Mutations in a nanobody modelled against an anti-sigma F factor antagonist

Target, the anti-sigma F factor antagonist of an unclassified Bacillota bacterium: MPKACFLKEDALQERTFRLDATSSANASGGDKLKVQTRKVGASLVVRLSGELDLATAEIFRRTVDAQLAKDGCSNLILVLKNVTFIDSSGIGAILGRYRLIRERQGRVIATGLRPAVRRVLEMSGVLRVVETAETEQQALESL

Starting nanobody: QVQLQESGGGLVQPGGSLRLSCAASGTIYGLKGMGWYRQAPGKERELVASIFIANFTEYAESVEGRFTISRDNVKNTLYLQMNSLKPEDTAMYYCRDFVYESWGQGTQVTVSS

Here is the predicted structure of the unmutated complex.
């Protein structure tokens, strides 16, 4: 069901992007990353499930950018509790969205970081500019 | 909105060294994630090395210990120091900016006796 910040080919309902691993074992099934978006006031809440890597970063980027352009949200909340893996491409995609949000004088807050993902974001320096909160609600309250 | 230009490739003997440069121009701010990729004949393009804000670096297993990625944020230039080159390192090498998702045109590295 297309909704809110993501018009044209989008839906407010859950969007599932079909991506295969580097092997061909799942050519017709399974998604490697699911992206859901929701506008809450001036904030775009983006829930990610799965792996954020070279194969999936483009889908994340396009989905978020379309919603930001449509709704003019100033803040971005990344709900990462179901993100199990992130690599250089995923880190880059997050930093690119941070740049876009900063151009709007807004803040980016990540929530639900699993220990492995938190470590990668800490080591890469992402958490120097992307804030953290324990929950989506805490993130919303801090804005 | 970022343009990338690689240089420094060439022909080198096994065991030799090369230093690749990637000059970035356009709108560039202090938040960077950049990397080097390579593509050998008949193979897919693969990540060689990446570098992020806190100088966090990662390397492909095949080049770890031999290659060093670095950058100069004043000159907006990314480097790849390649030592102990092997024929298997022969490829077109590409610079990538992860934030703007831009690619350079590539510079050829050929390791041949």
């Amino acid at each position: 069901m297309p909704k809110a910040c993501f018009l044209k080919e989008d839906a407010l309902q859950e969007r599932t992007f079909r991506l295969d691993a580097t092997s061909s074992a799942n050519a017709s099934g399974g998604d490697k990353l699911k992206v859901q978006t929701r506008k809450v006031g001036a904030s775009l809440v983006v829930r990610l499930s799965g792996e954020l890597d070279l194969a999936t970063a483009e889908i994340f980027r396009r989905t978020v950018d379309a919603q930001l352009a449509k709704d003019g949200c100033s803040n971005l909340i990344l709900v990462l509790k179901n993100v199990t893996f992130i690599d250089s491409s995923g880190i880059g995609a997050i930093l690119g969205r941070y740049r876009l949000i900063r151009e709007r004088q807004g803040r980016v807050i990540a929530t639900g970081l699993r220990p492995a993902v938190r470590r990668v974001l800490e080591m890469s320096g992402v958490l120097r500019v992307v804030e953290t909160a324990e929950t989506e609600q805490q993130a919303l309250e801090s804005l | 909105q970022v343009q990338l230009q690689e240089s420094g490739g060439g022909l080198v003997q096994p065991g030799g060294s090369l230093r690749l440069s990637c000059a970035a121009s356009g709108t560039i701010y202090g938040l960077k994630g950049m990397g080097w990729y390579r593509q050998a004949p008949g193979k897919e393009r693969e990540l060689v090395a990446s570098i992020f804000i806190a100088n966090f670096t990662e390397y492909a297993e095949s080049v770890e210990g031999r290659f060093t990625i670095s950058r100069d944020n004043v000159k907006n230039t990314l480097y790849l120091q390649m030592n102990s080159l092997k024929p298997e390192d022969t490829a077109m090498y590409y610079c990538r900016d992860f934030v703007y998702e831009s690619w350079g045109q590539g510079t050829q590295v050929t390791v041949s006796s």

The site was a mostly helical surface, including target residues Ser88 to Arg99 and the stretch around Met123 and Ser124. The starting nanobody met it through two loops, CDR2 and CDR3. Residues were numbered sequentially along each chain, not by an antibody scheme. All structures and outcomes here were computed, and none was measured. Every mutation was in the nanobody, and each mutant was compared with the parent, meaning the best design up to that point.

The first mutant carried p.Thr57Phe, at a CDR2 residue with no stable target contact. Predicted binding was essentially unchanged, and the parent was kept. The pose shifted and Phe57 made a backbone hydrogen bond to target Thr16, an interaction that does not require an aromatic ring.

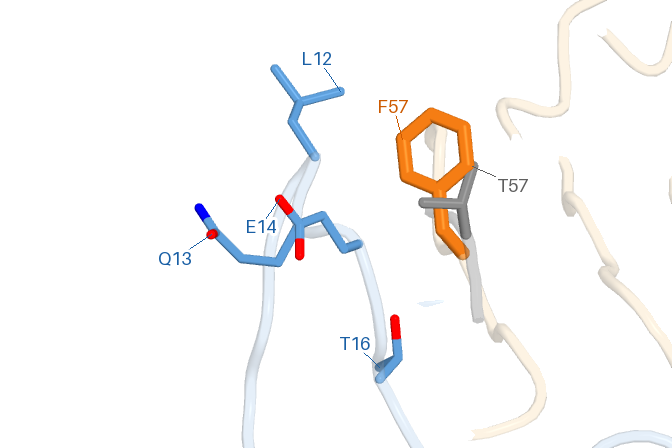
The p.Thr57Phe mutation near target Glu14 and Thr16, with the old side chain in gray, the new one in orange and target residues in blue. These views use one predicted model apiece and draw its polar contacts as dashes; only those that persist from model to model count as bonds in the text.

One mutant combined p.Ser50Ala in CDR2 with p.Val99Thr and p.Tyr100Leu in CDR3. Ser50 had hydrogen-bonded to target Ser88, while Val99 and Tyr100 had rested against target Arg99. Predicted binding was greatly reduced, and no reliable pose emerged. Removing a hydroxyl while altering both CDR3 contacts may have weakened two areas at once, but the individual effects could not be separated.

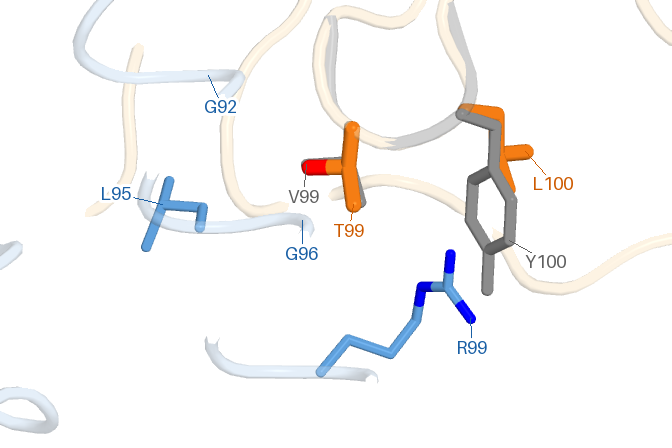
The p.Val99Thr and p.Tyr100Leu mutations, overlaid on the parent's pose near target Leu95 and Arg99.

The mutation p.Phe56Arg replaced a CDR2 ring that lay against target Met123 and Ser124. It reduced predicted binding, and the nanobody could not be placed with confidence. A flexible, charged side chain was probably a poor substitute for a flat, nonpolar one beside methionine.

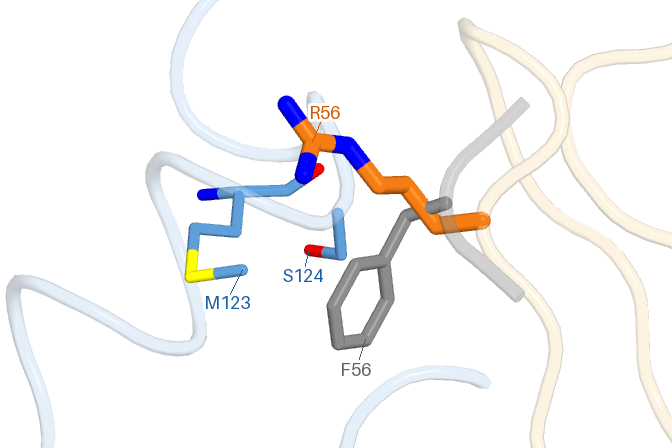
The p.Phe56Arg mutation beside target Met123 and Ser124.

In p.Ala54Ser, a hydroxyl was added to a CDR2 residue whose backbone hydrogen-bonded to that of target Ser124. Predicted binding improved, and this mutant became the parent. Ser54 kept that bond and added hydrogen bonding to the backbone of target Met123 and Ser124, suggesting that a small polar group could satisfy exposed main-chain atoms there. Elsewhere, nanobody Tyr37 gained contacts with target Leu54 and Ser89, and nanobody Val99 made a backbone hydrogen bond to target Arg99.

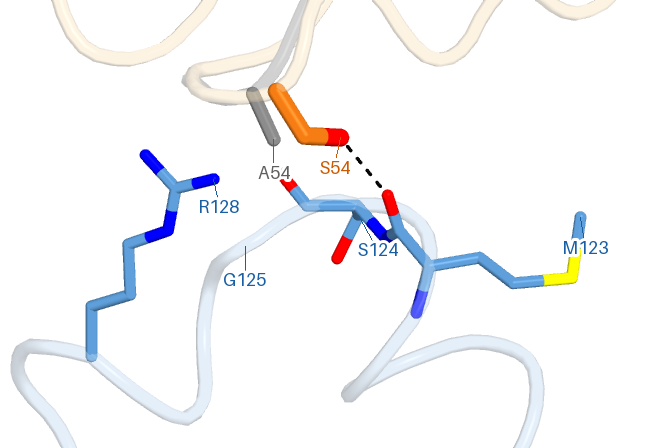
The p.Ala54Ser mutation near target Met123, Ser124 and Gly125.

The mutation p.Tyr100Asp put an acid in place of the ring that leaned on target Arg99. Predicted binding was reduced. Asp100 formed a salt bridge with that arginine, but the pose moved. Nanobody Ile53 and Arg96 gained contacts with target Leu95 and Ser89, respectively, while packing was lost between nanobody Phe52, Ile53 and Phe56 and target Leu95, Arg128 and Ser124. In this parent, the charge pair apparently did not offset the rearrangement.

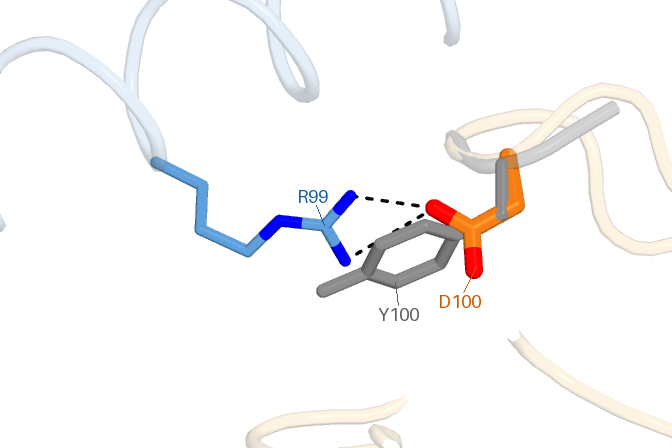
The p.Tyr100Asp mutation beside target Arg99.

In CDR2, p.Ile53Pro altered a residue that touched target Gly125 and Arg128 and shared a backbone hydrogen bond with target Ser124. The result was a large reduction in predicted binding. Pro53 only grazed the target, and the shifted pose lost several contacts, including the hydrogen bonds from nanobody Ser50 and Glu58 to target Ser88. Proline lacks an amide hydrogen and restricts the backbone, so it probably disrupted the pairing between the chains.

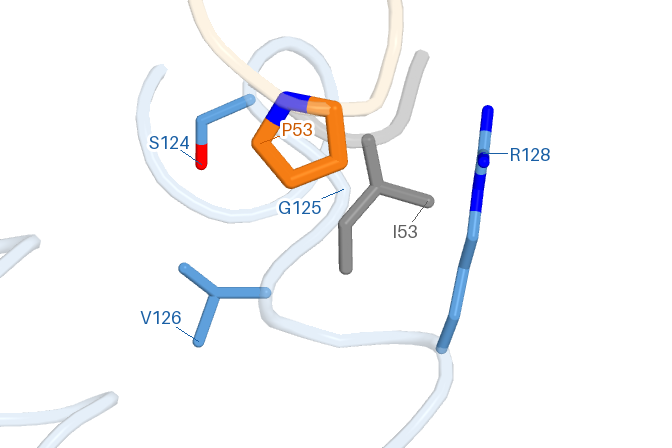
The p.Ile53Pro mutation near target Ser124, Gly125 and Arg128.

The mutation p.Tyr100Phe removed only the hydroxyl from the ring lying on target Arg99. Predicted binding stayed about the same, and the parent was retained. Phe100 packed on the same arginine, which implied that the hydroxyl contributed little.

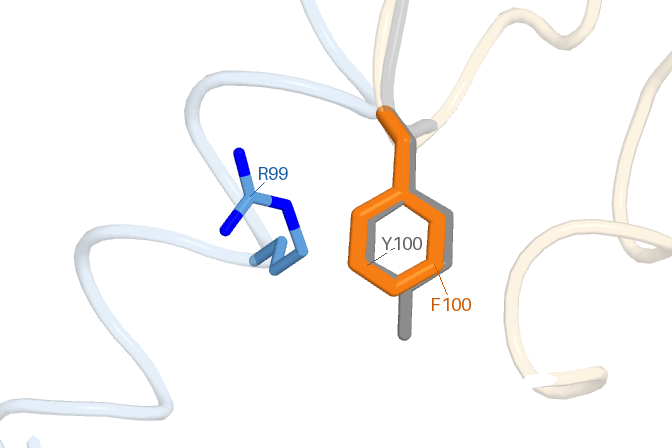
The p.Tyr100Phe mutation beside target Arg99.

Another mutant combined p.Phe56Trp, p.Tyr100Asp and p.Glu101Asp. In the parent, Phe56 contacted target Met123 and Ser124, Tyr100 contacted target Arg99, and Glu101 formed a salt bridge with target Arg97. Together the mutations improved predicted binding, and all three were carried forward. Trp56 covered the same target residues, Asp100 paired with target Arg99, and Asp101 paired with target Arg61, although it also lay near the like charge of target Glu58. In the shifted pose, nanobody Tyr29, Ile53 and Arg96 gained contacts, while Tyr37 and Ser50 lost theirs. A broader ring and two acids facing arginines plausibly suited the surface, but no single mutation could be credited, and p.Tyr100Asp alone had been unfavorable.

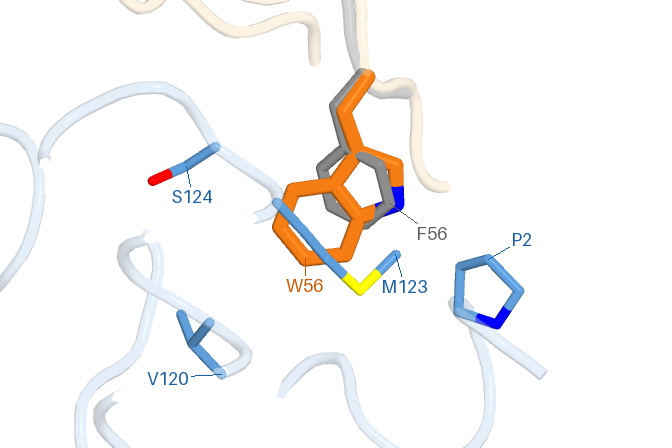
The p.Phe56Trp mutation near target Val120, Met123 and Ser124.

The mutation p.Glu58Ile exchanged a CDR2 acid that touched target Pro2 for a branched hydrophobic residue. Predicted binding was improved, making this mutant the new parent. Ile58 settled against target Phe17, whose ring was probably a better partner for a hydrocarbon than for a carboxylate. As the pose adjusted, nanobody Ser50 regained its hydrogen bond to target Ser88, and nanobody Ser54 packed against target Ser124.

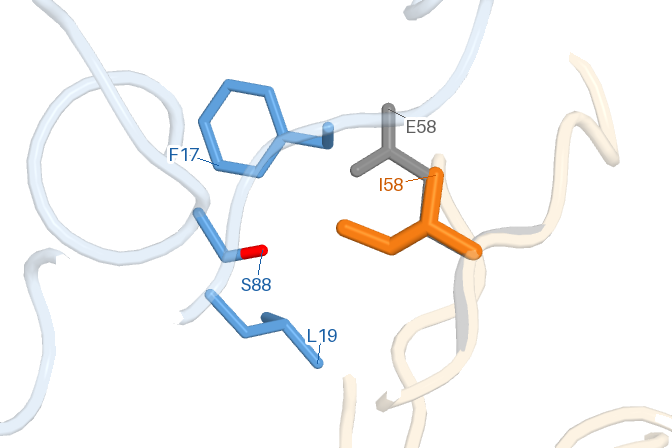
The p.Glu58Ile mutation near target Phe17, Leu19 and Ser88.

With p.Asn55Gly, a side chain was removed from a CDR2 position that had no consistent target contact. This reduced predicted binding. Gly55 made no steady contact either, so the contacts offered no explanation, although glycine may have loosened the loop between nanobody Ser54 and Trp56.

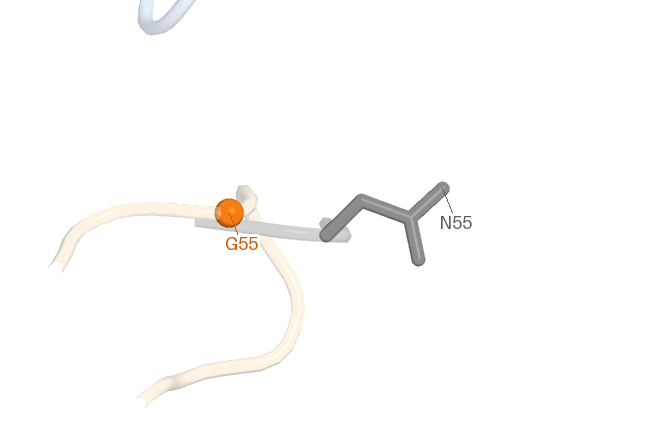
The p.Asn55Gly mutation, with no target residue close enough to be drawn.

The mutation p.Trp56Asp replaced the ring that now spanned target Phe17, Met123 and Ser124. Predicted binding was sharply reduced, and the model found no dependable pose. Both charged residues tried at this position had fared poorly, suggesting that the largely nonpolar patch called for an aromatic surface.

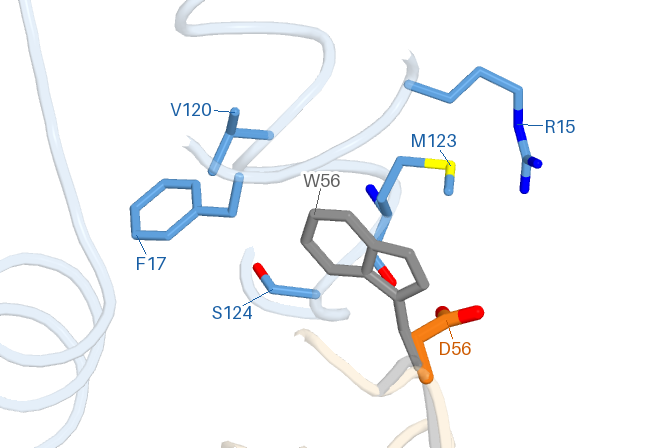
The p.Trp56Asp mutation, overlaid on the parent's pose near target Phe17, Met123 and Ser124.

The mutations p.Leu31Ile, p.Thr57Phe and p.Ile58Trp were made together. Leu31 in CDR1 had touched target Tyr98, Ile58 had touched target Phe17, and Thr57 had no regular partner. A large reduction in predicted binding followed. Neither Ile31 nor Phe57 held a contact, and Trp58 lay against target Glu14 and Arg18, hydrogen-bonding to the Glu14 backbone. The pose shifted, bringing nanobody Trp56 to target Val120 but costing Ser54 its packing on target Ser124. Losing the contacts of both Leu31 and Ile58 may have contributed, though neither mutation was isolated.

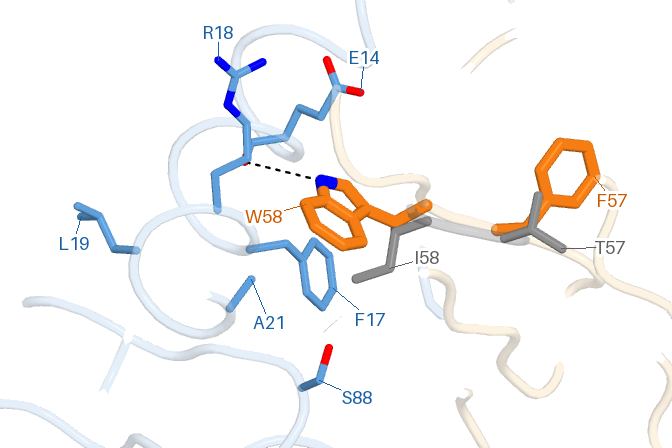
The p.Ile58Trp and p.Thr57Phe mutations near target Glu14, Phe17 and Arg18.

The mutation p.Thr57Phe was then tested alone in the current parent, where Thr57 still lacked a steady contact. This time predicted binding was reduced. Phe57 reached target Glu14, and the shifted pose brought nanobody Trp56 to target Val120 and Phe98 to target Ser89. However, nanobody Ser54 no longer packed on target Ser124. A ring that was neutral in the starting design may have disturbed a fit acquired since then.

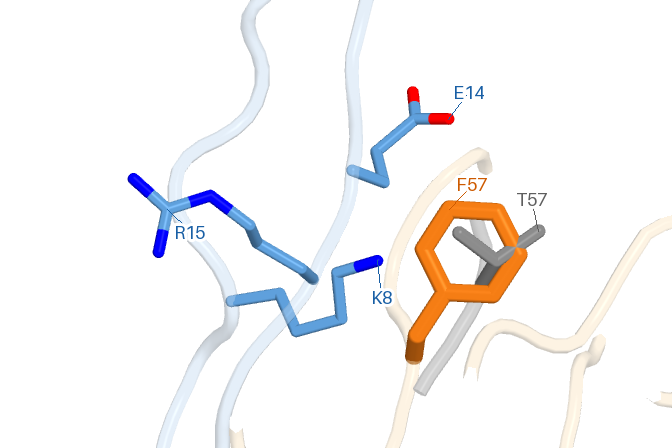
The p.Thr57Phe mutation near target Lys8, Glu14 and Arg15.

In CDR3, p.Arg96Thr removed a side chain that hydrogen-bonded to target Ser89 but sat near the positive charge of target Arg61. Predicted binding was reduced. Thr96 made no lasting contact, although nanobody Tyr37 took up a hydrogen bond to target Ser89 as the pose moved. The reach of arginine seemed to be worth more than relief from the repulsion.

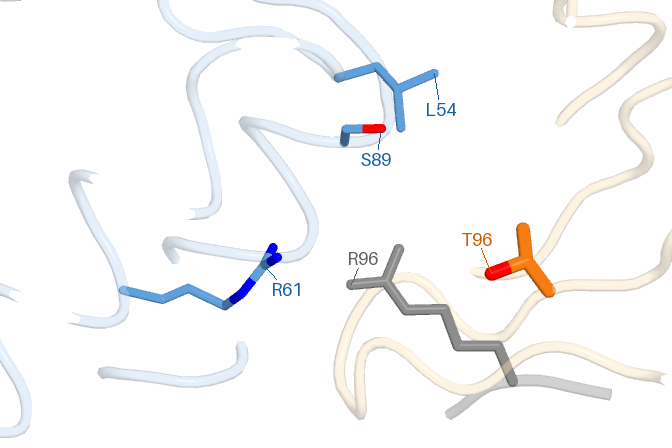
The p.Arg96Thr mutation near target Leu54, Arg61 and Ser89.

The mutation p.Ile53Ser placed a small polar residue where isoleucine had rested on target Gly125. The mutant showed reduced predicted binding. Ser53 made only slight contact with target Ser124. In the altered pose, nanobody Trp56 reached target Val120, but Ser54 lost both its packing and its backbone-to-backbone hydrogen bond with target Ser124. The bulk of isoleucine probably helped hold this stretch of CDR2 in place.

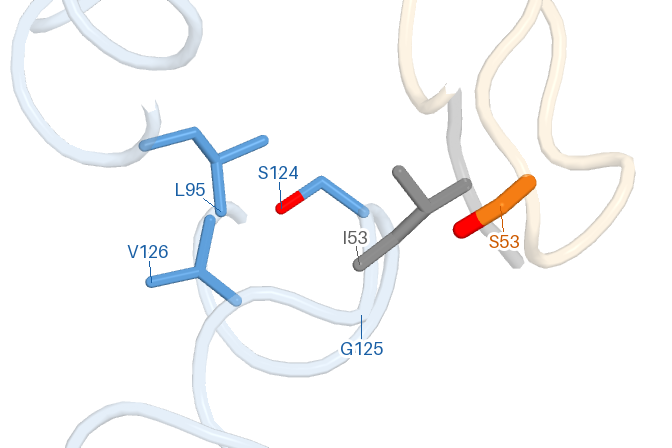
The p.Ile53Ser mutation near target Leu95, Ser124 and Gly125.

With p.Phe52Arg, a charge replaced the CDR2 ring seated against target Ser88, Ile91 and Ser124. Predicted binding was greatly reduced, leaving no trustworthy pose. The ring had bridged two segments of the target, and arginine was probably costly to bury beside target Ile91 with no acid among those partners.

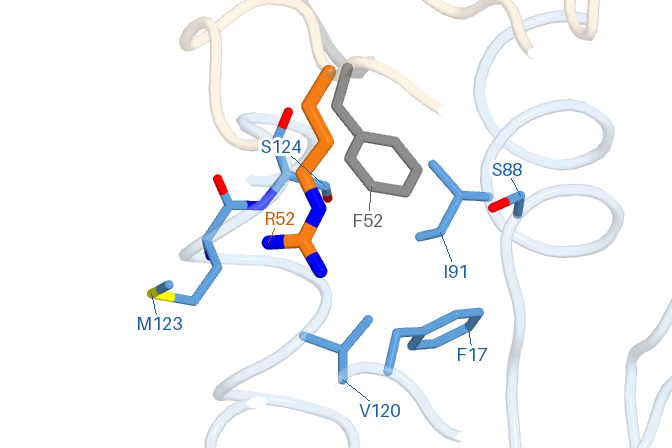
The p.Phe52Arg mutation, overlaid on the parent's pose near target Ser88, Ile91 and Ser124.

A further combination joined p.Gly30Ser in CDR1 with p.Thr57Phe and p.Ile58Trp. Of the original residues, only Ile58 had a stable partner, target Phe17. The combination strongly reduced predicted binding. Ser30 and Phe57 held no steady contacts, Trp58 lay against target Phe6 instead, and nanobody Ser54 again lost its packing on target Ser124. Both mutants containing Trp58 fared worse than p.Thr57Phe alone, hinting that tryptophan was too large here, although each also carried a CDR1 mutation.

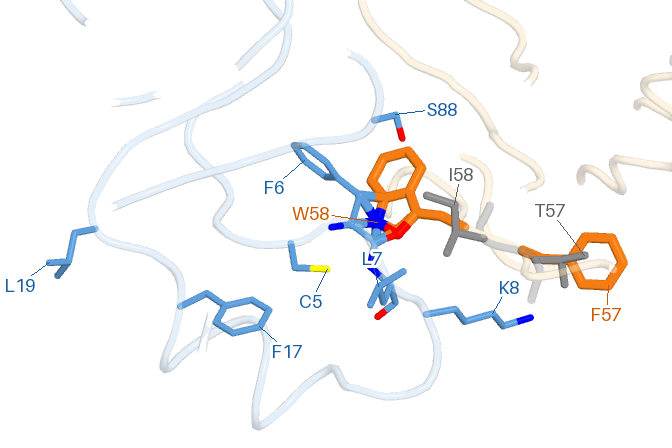
The p.Ile58Trp and p.Thr57Phe mutations near target Phe6, Phe17 and Leu19.

The mutation p.Phe98Trp enlarged a CDR3 ring that packed against target Ser88. Predicted binding was markedly reduced. Trp98 still touched that serine, but the pose shifted and nanobody Ser50 lost its hydrogen bond to it. The larger ring may have crowded a spot shared by the two loops.

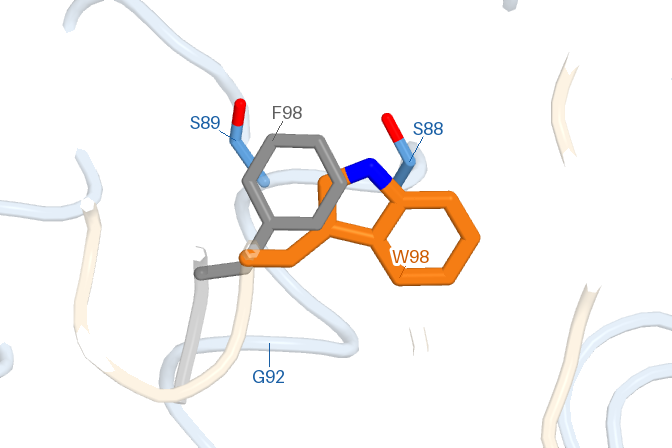
The p.Phe98Trp mutation near target Ser88, Ser89 and Gly92.

The best design overall carried p.Ala54Ser, p.Phe56Trp, p.Glu58Ile, p.Tyr100Asp and p.Glu101Asp. Its predicted binding was greatly improved over the starting nanobody, and its interface was modelled with confidence.

Final nanobody: QVQLQESGGGLVQPGGSLRLSCAASGTIYGLKGMGWYRQAPGKERELVASIFISNWTIYAESVEGRFTISRDNVKNTLYLQMNSLKPEDTAMYYCRDFVDDSWGQGTQVTVSS

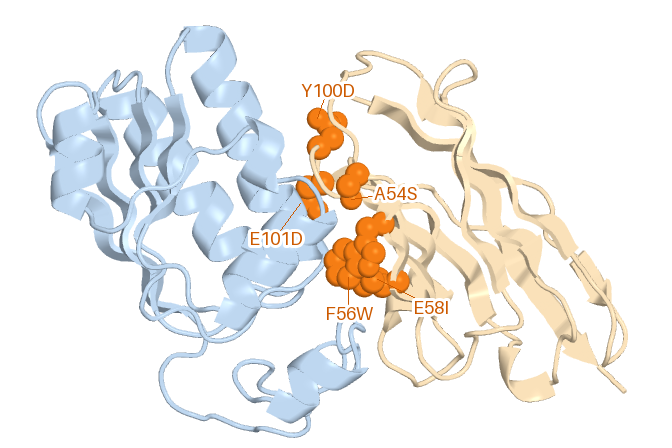
The whole final complex, with the target in pale blue, the nanobody in pale orange and side chains that differ from the start as orange spheres.

The predictions favored a binder anchored by CDR2 around target Ser124. That meant an aromatic Phe52 against target Ile91, a bulky aliphatic Ile53 over target Gly125, and a small hydroxyl at position 54 for the target backbone. They also favored an aromatic residue at 56 against target Met123 and a medium-sized hydrophobic residue at 58 against target Phe17. Around target Ser88 and Ser89, the preferred arrangement kept hydrogen bonds from nanobody Ser50 and Arg96, with phenylalanine at 98. Aspartates at 100 and 101 matched target Arg99 and Arg61, but were favored only as a set with Trp56.

The predictions argued against charged residues at nanobody positions 52 and 56, proline or serine at 53, glycine at 55, threonine at 96 and tryptophan at 98. Phenylalanine at 57 was neutral at best, and tryptophan at 58 appeared only in unfavorable combinations. New contacts tended not to help when they came at the expense of the existing fit around target Ser88 and Ser124.